Side-chain swaps in a minibinder against rat beta-microseminoprotein

This site on rat beta-microseminoprotein posed a mixed chemical problem: a helical binder had to cover aromatic and aliphatic groups on beta strands while accommodating exposed backbone and charges of both signs. All structures and outcomes here were computed, not measured.

Target sequence: MKARLGSLLVLATLVTASNAACSIQRLKRLPNEKSDECTDVDGGKHVLNTYWQKNCEWCFCEKTAITCCTKTLIPVSYDKKRCQRQFHSENCTYSVVERTNPGKTCPVNGWTI

Starting binder, 91 residues: QSFIAEIIELLNSQDDPFLQFLGKYIYLAIIAKQQGNPSPQNYLKSLSVDKKAFKKLKKVVKKAAKNKDSDEKARKEVVKEVNKFIKSLSQ

Modelled complex:
Amino acid sequence: MKARLGSLLVLATLVTASNAACSIQRLKRLPNEKSDECTDVDGGKHVLNTYWQKNCEWCFCEKTAITCCTKTLIPVSYDKKRCQRQFHSENCTYSVVERTNPGKTCPVNGWTI
Amino acid sequence: QSFIAEIIELLNSQDDPFLQFLGKYIYLAIIAKQQGNPSPQNYLKSLSVDKKAFKKLKKVVKKAAKNKDSDEKARKEVVKEVNKFIKSLSQ
Repeated sequence: MKARLGSLLVLATLVTASNAACSIQRLKRLPNEKSDECTDVDGGKHVLNTYWQKNCEWCFCEKTAITCCTKTLIPVSYDKKRCQRQFHSENCTYSVVERTNPGKTCPVNGWTI
Repeated sequence: QSFIAEIIELLNSQDDPFLQFLGKYIYLAIIAKQQGNPSPQNYLKSLSVDKKAFKKLKKVVKKAAKNKDSDEKARKEVVKEVNKFIKSLSQ
């Protein structure tokens, strides 16, 4: 059951979740692991001093850390009683629609990252 | 003359790929906020900037640019101040 140790990576990603636009995840490397690349949460390898896009984030690889920054604007000022936000993972955006008529959009007066 | 453009230019001009990455991110994050505004430069001029957050970020970037690339404390401080700067932007 070698793969069961990988479940600790899920807990590490939960620790890095924040309300901030960008977050730093400190890298812990195995003794025989190369120091010139980063391994993302899905096992993808990335070269030092490069960036990539994944999970609606832009991520940058450094020797000791990965820094990820969100691509997604979050709607914060709208009628929360009549309207709800919907996330669209295909383009990393939110829309705000009527709860009882989701085909109809609502005005949004403010967005944040 | 935009404070936001000054920060982006400061970051992009550093011989430090991490600082350059943050400069590119700030530009793209602001474009996403413009909600279809056809002129990013006019949008940048329209944003109200917290001068305290601007001055702090500028100071921290200059400090990080002088330190070695492996200075983890300086990099964490830059990311922290970038987050504060972006959050403080308003129109």

Binder helix 2 laid Phe18, Phe21 and Tyr25 across the strands, while helix 5 ran beside target Ala20 to Arg26. Each trial was made on the current lead, the best design up to that point.

1. F21A+K33W replaced Phe21, which contacted target Tyr51, Trp58, Cys59, Phe60 and Cys69, and Lys33, which touched target Leu73 and Ile113. With these swaps, predicted affinity fell sharply. No reliable pose emerged. Losing the ring plausibly emptied an aromatic patch, but neither swap was isolated.

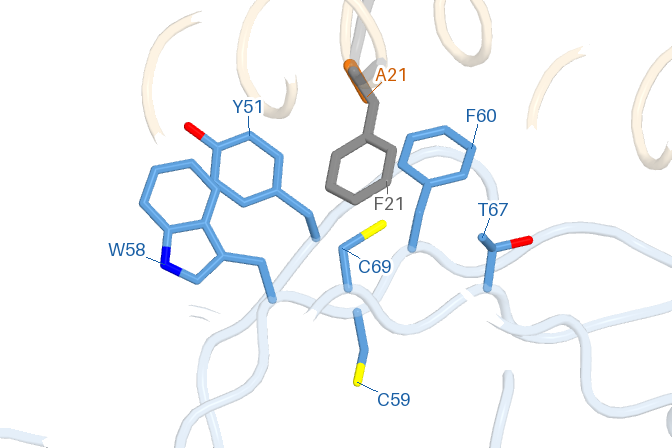
F21A laid onto the earlier pose, with the old side chain gray, the new one orange and target residues, including Tyr51, Trp58 and Phe60, blue. Throughout, dashed lines are the polar contacts of just the one model drawn; some don't hold up in repeat predictions, and the text doesn't count them.

2. F21W enlarged the ring on that same patch. The prediction placed it below the current lead. Trp21 kept the old partners, added target Thr67 and hydrogen-bonded to the Trp58 backbone, but the pose shifted and binder Tyr25, Asn83 and Ile86 lost contacts. The bulkier indole probably displaced the binder.

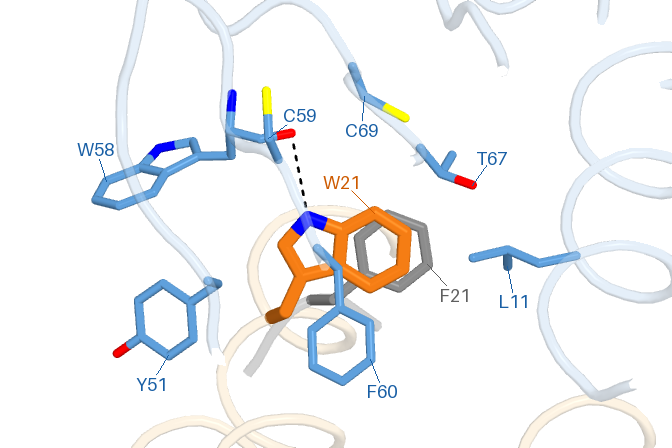
F21W near target Trp58, Phe60 and Thr67, with the old binder laid onto the new pose.

3. K33L+V79D changed Lys33, beside target Leu73 and Ile113, and Val79, which rested on target Cys22 and Ile24. The variant was expected to bind far more weakly than the current lead. Its placement was uncertain. Burying a carboxylate against nonpolar groups was a likely cost, although K33L may have contributed.

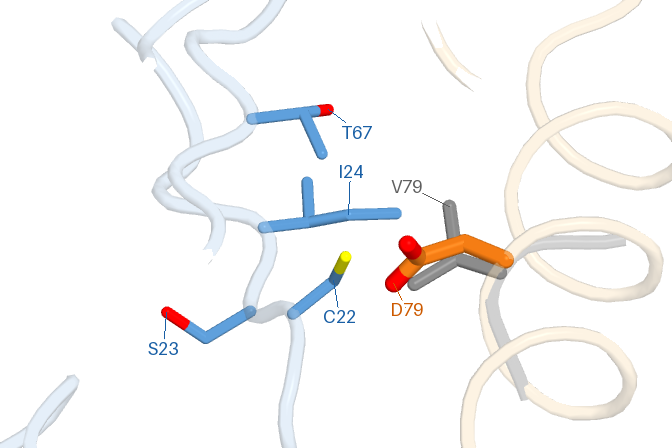
V79D laid onto the earlier pose, near target Cys22, Ser23 and Ile24.

4. F21Y added a hydroxyl to the ring lying among target Tyr51, Trp58 and Phe60. Predicted affinity dropped steeply. No dependable pose remained to explain this, but the hydroxyl may have been forced out of water without gaining a partner.

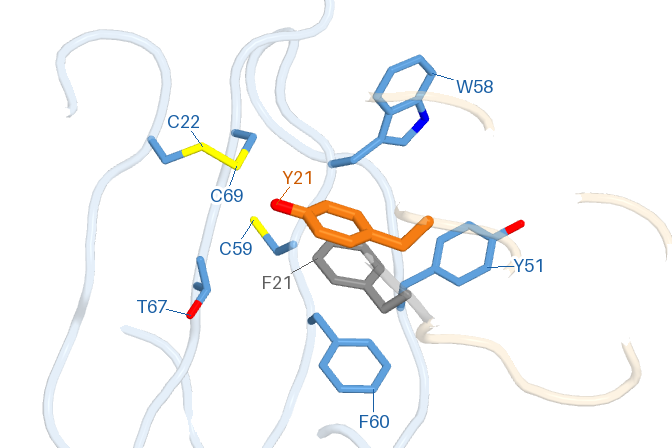
F21Y with target Tyr51, Trp58, Phe60 and Cys69.

5. F18Y added a hydroxyl to Phe18, which touched target Phe60, Glu62 and Thr67. The calculation ranked it far below the current lead. Tyr18 kept those partners and hydrogen-bonded to Thr67, while binder Arg75 lost its packing against Glu62. These modest changes did not explain so large a decline.

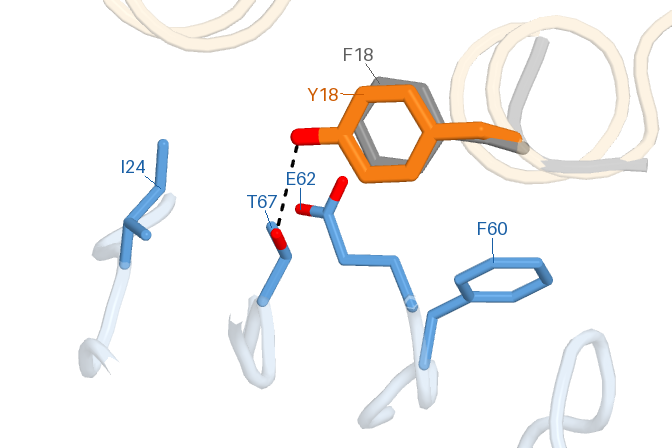
F18Y with target Phe60, Glu62 and Thr67.

6. D69K+R75T replaced Asp69, a loop residue without a lasting target contact, and Arg75, which formed a salt bridge with target Glu62. Weaker binding was predicted. The binder adopted a different pose, with Thr75 hydrogen-bonded to target Arg4 and Lys69 unengaged. The lost bridge may have helped orient helix 5.

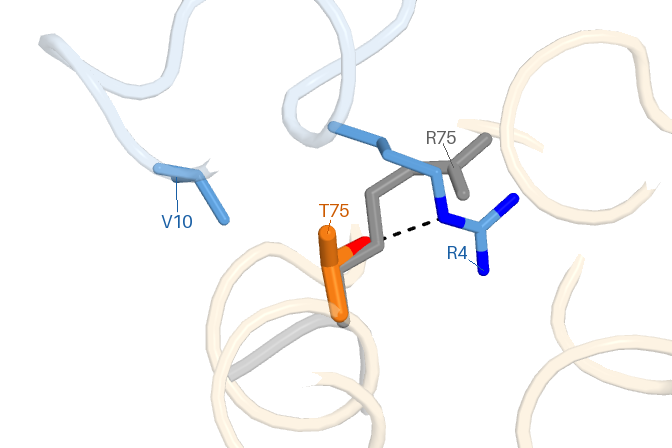
R75T near target Arg4 and Val10, with the old binder laid onto the new pose.

7. Y25H+A32S altered Tyr25, which touched target Ala21, Cys22 and Cys69 and hydrogen-bonded to the Thr70 backbone, and Ala32, which met target Leu73. Modelled affinity fell markedly. In a shifted pose, His25 kept the bond but lay against target Trp58, Cys69 and Thr70, while Ser32 only grazed target Lys71. The more polar pair probably covered this surface less well.

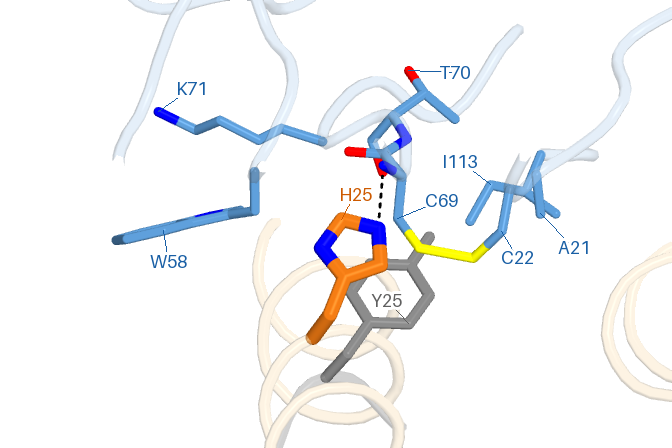
Y25H with target Cys22, Trp58, Cys69 and Thr70.

8. K33M removed the charge from a side chain lying against target Leu73 and Ile113. The prediction put it level with the current lead, and it was not kept. Met33 touched only Leu73, so lost packing may have offset any benefit of a nonpolar chain.

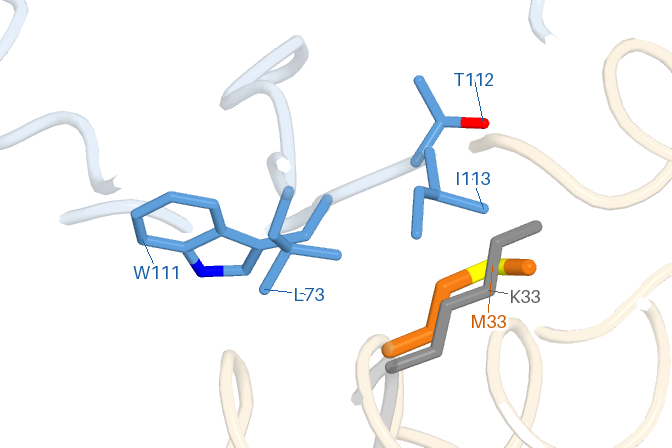
K33M with target Leu73, Trp111, Thr112 and Ile113.

9. I86W enlarged a helix 5 residue that touched target Ile113. The variant was expected to bind less tightly. Trp86 kept Ile113 and reached target Ala21, but binder Ala32 lost target Leu73 and binder Lys33 lost Ile113. The indole may have crowded helix 2 away from these residues.

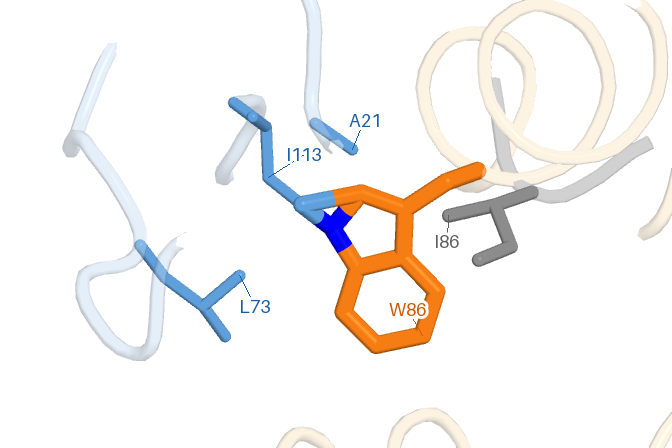
I86W with target Ala21, Leu73 and Ile113.

10. E72I+K76E replaced Glu72, salt-bridged to target Arg26, and Lys76, which touched target Ile24 and held a positive charge near Arg26. Predicted affinity rose, and the variant became the current lead. Ile72 packed against Arg26, while Glu76 kept Ile24 and took over the salt bridge. Turning repulsion into attraction probably helped, although the swaps were not tested separately.

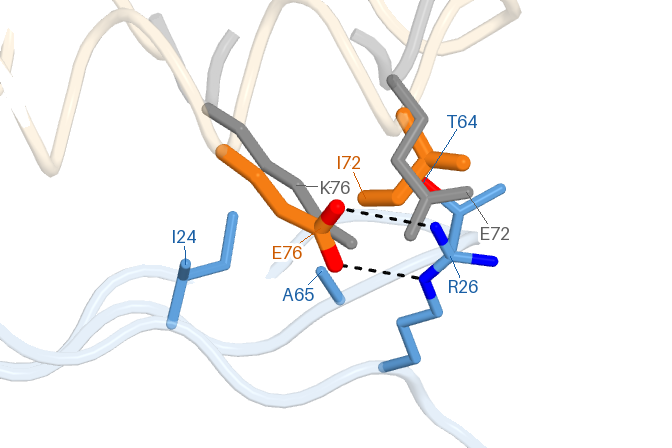
E72I+K76E with target Ile24 and Arg26.

11. D69K reversed the charge of Asp69, which now sat near target Glu62 and made a backbone hydrogen bond to target Thr64. It was computed to match the current lead and was not retained. Lys69 made no persistent contact, so relief of repulsion may have balanced the lost bond.

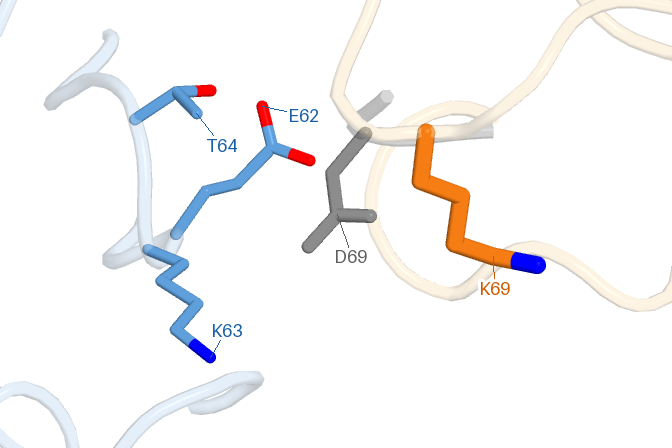
D69K with target Glu62, Lys63 and Thr64.

12. K33M was applied to the current lead, where Lys33 touched only target Leu73. Stronger binding was predicted, and the swap was carried forward. Met33 contacted target Leu73, Thr112 and Ile113, and binder Asn37 and Pro38 engaged target Trp111 and Asn109, although binder Ile86 lost Ile113. The contrast with trial 8 suggested that the helix 5 swaps had let methionine settle against the target's C-terminus.

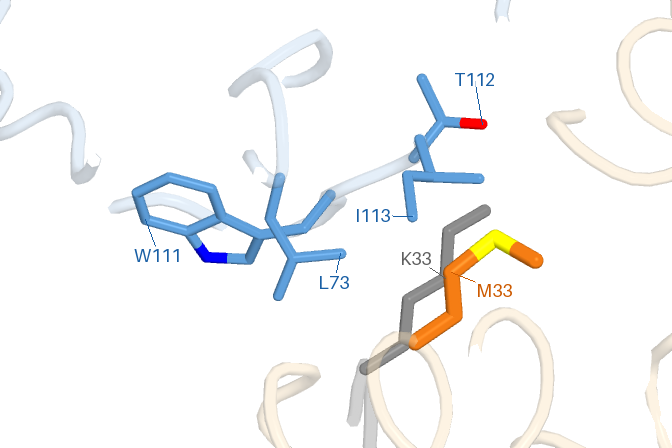
K33M with target Leu73, Trp111, Thr112 and Ile113.

13. Y25H+R75F changed Tyr25, which lay on target Cys22 and Cys69 and bonded to the Thr70 backbone, and Arg75, the salt-bridge partner of target Glu62. Predicted affinity fell sharply. His25 kept both cysteines but lost the hydrogen bond, and Phe75 merely rested against Glu62. Either polar loss, or both, could have been responsible.

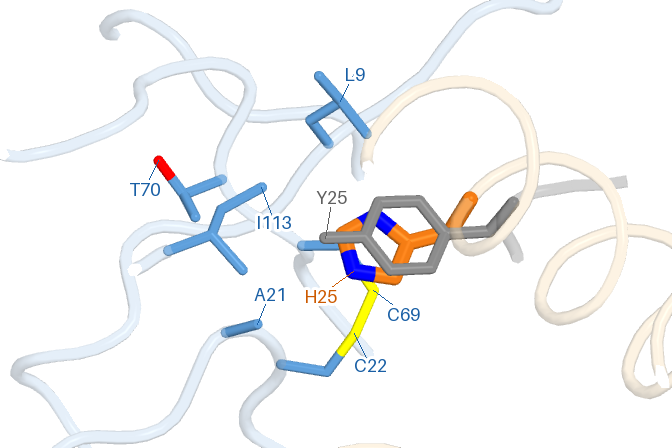
Y25H with target Cys22, Cys69 and Thr70.

14. S70D placed a charge at a loop position with no stable target contact. The calculation ranked it alongside the current lead, which stayed unchanged. Asp70 was likewise unengaged, presumably facing solvent.

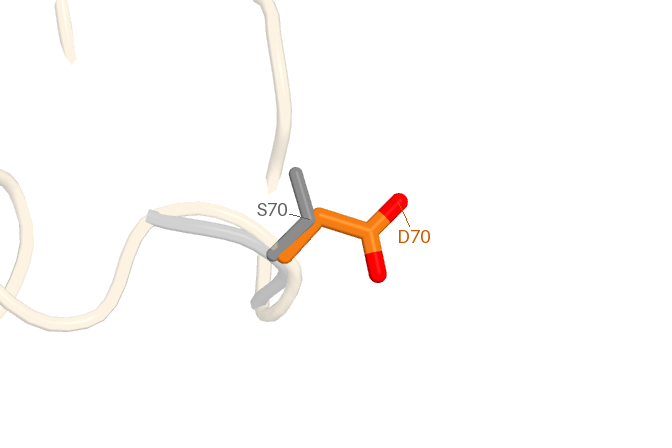
S70D, with no target residue close enough to be drawn.

15. F21W+L28R changed Phe21, on the aromatic patch, and Leu28, which touched target Trp58. Binding was expected to be on par with the current lead, and neither swap was kept. Trp21 added target Thr67 and Arg28 still met Trp58, while binder Lys24 lost its hold on target Tyr51. Unlike in trial 2, tryptophan was tolerated, perhaps owing to Arg28 or the swaps adopted since.

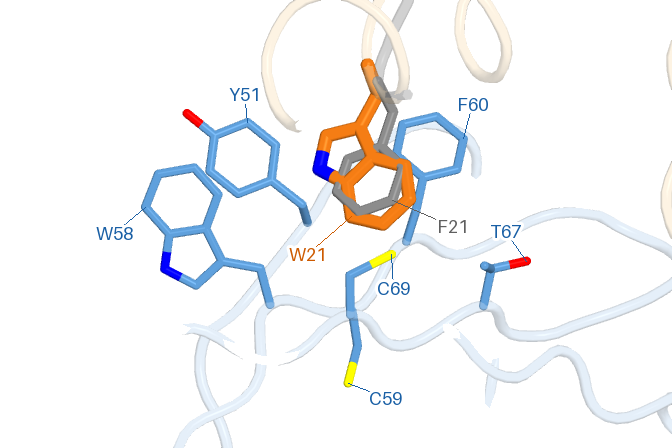
F21W with target Tyr51, Trp58, Phe60 and Thr67.

16. K68P put proline in place of a loop lysine that lacked a regular target partner. Modelled affinity held, and the current lead stood. Pro68 also stayed clear of the target, and the loop apparently accepted the stiffer backbone.

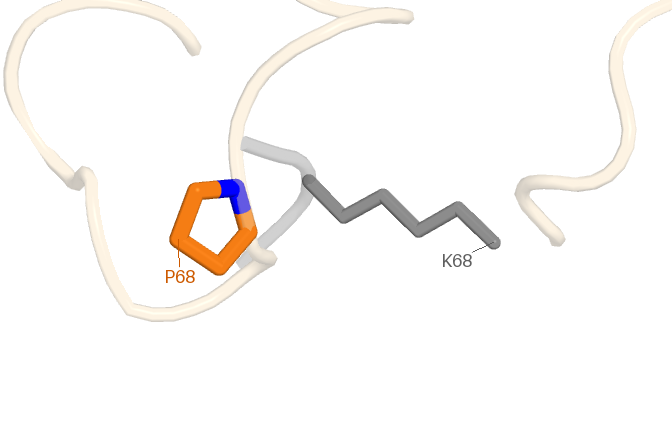
K68P, with no target residue close enough to be drawn.

17. I72L moved the branch point of the side chain lying against target Arg26. The prediction placed it level with the current lead, and it was not adopted. Leu72 kept that contact, while binder Glu76 lost its bridge to Arg26 and binder Arg75 gained packing against target Glu62. The Glu76 bridge therefore seemed unlikely to explain trial 10 alone.

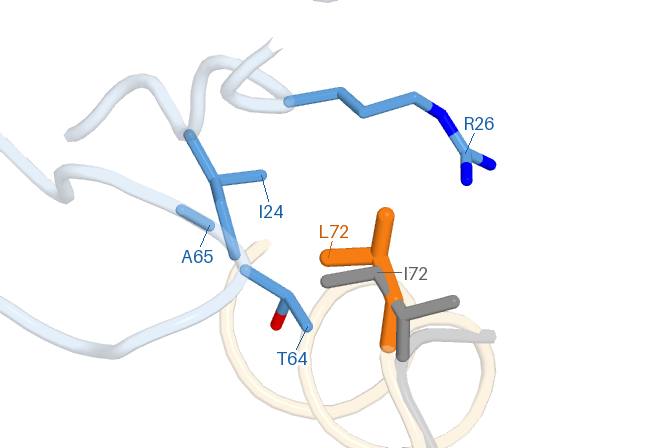
I72L with target Ile24 and Arg26.

The best design overall was that of trial 12, carrying E72I+K76E+K33M. It had a confidently modelled interface and was predicted to bind better than the start.

Final sequence: QSFIAEIIELLNSQDDPFLQFLGKYIYLAIIAMQQGNPSPQNYLKSLSVDKKAFKKLKKVVKKAAKNKDSDIKAREEVVKEVNKFIKSLSQ

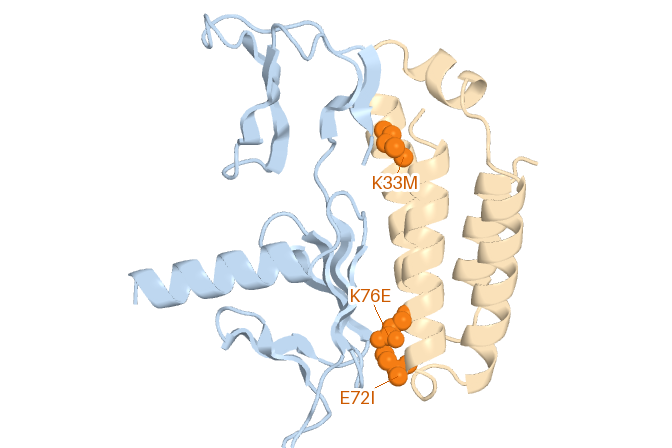
The final complex, with the target pale blue, the binder pale orange and the side chains changed by E72I+K76E+K33M as orange spheres.

The predictions favored an aromatic core on binder helix 2: Phe18 against target Phe60 and Thr67, Phe21 among target Tyr51, Trp58 and Phe60, and Tyr25 over target Cys22 and Cys69 with a hydrogen bond to the Thr70 backbone. On helix 5, they favored Arg75 opposite target Glu62, and a branched aliphatic residue at 72 together with Glu76 beside target Arg26. With that pair present, flexible, nonpolar Met33 suited target Leu73 and Ile113. Binder loop positions 68 to 70 tolerated each single swap tried.

The predictions disfavored ring hydroxyls at binder positions 18 and 21 and tryptophan at 86, while tryptophan at 21 was at best neutral. Paired swaps also argued, less conclusively, against alanine at 21, histidine at 25, aspartate at 79 and the removal of Arg75.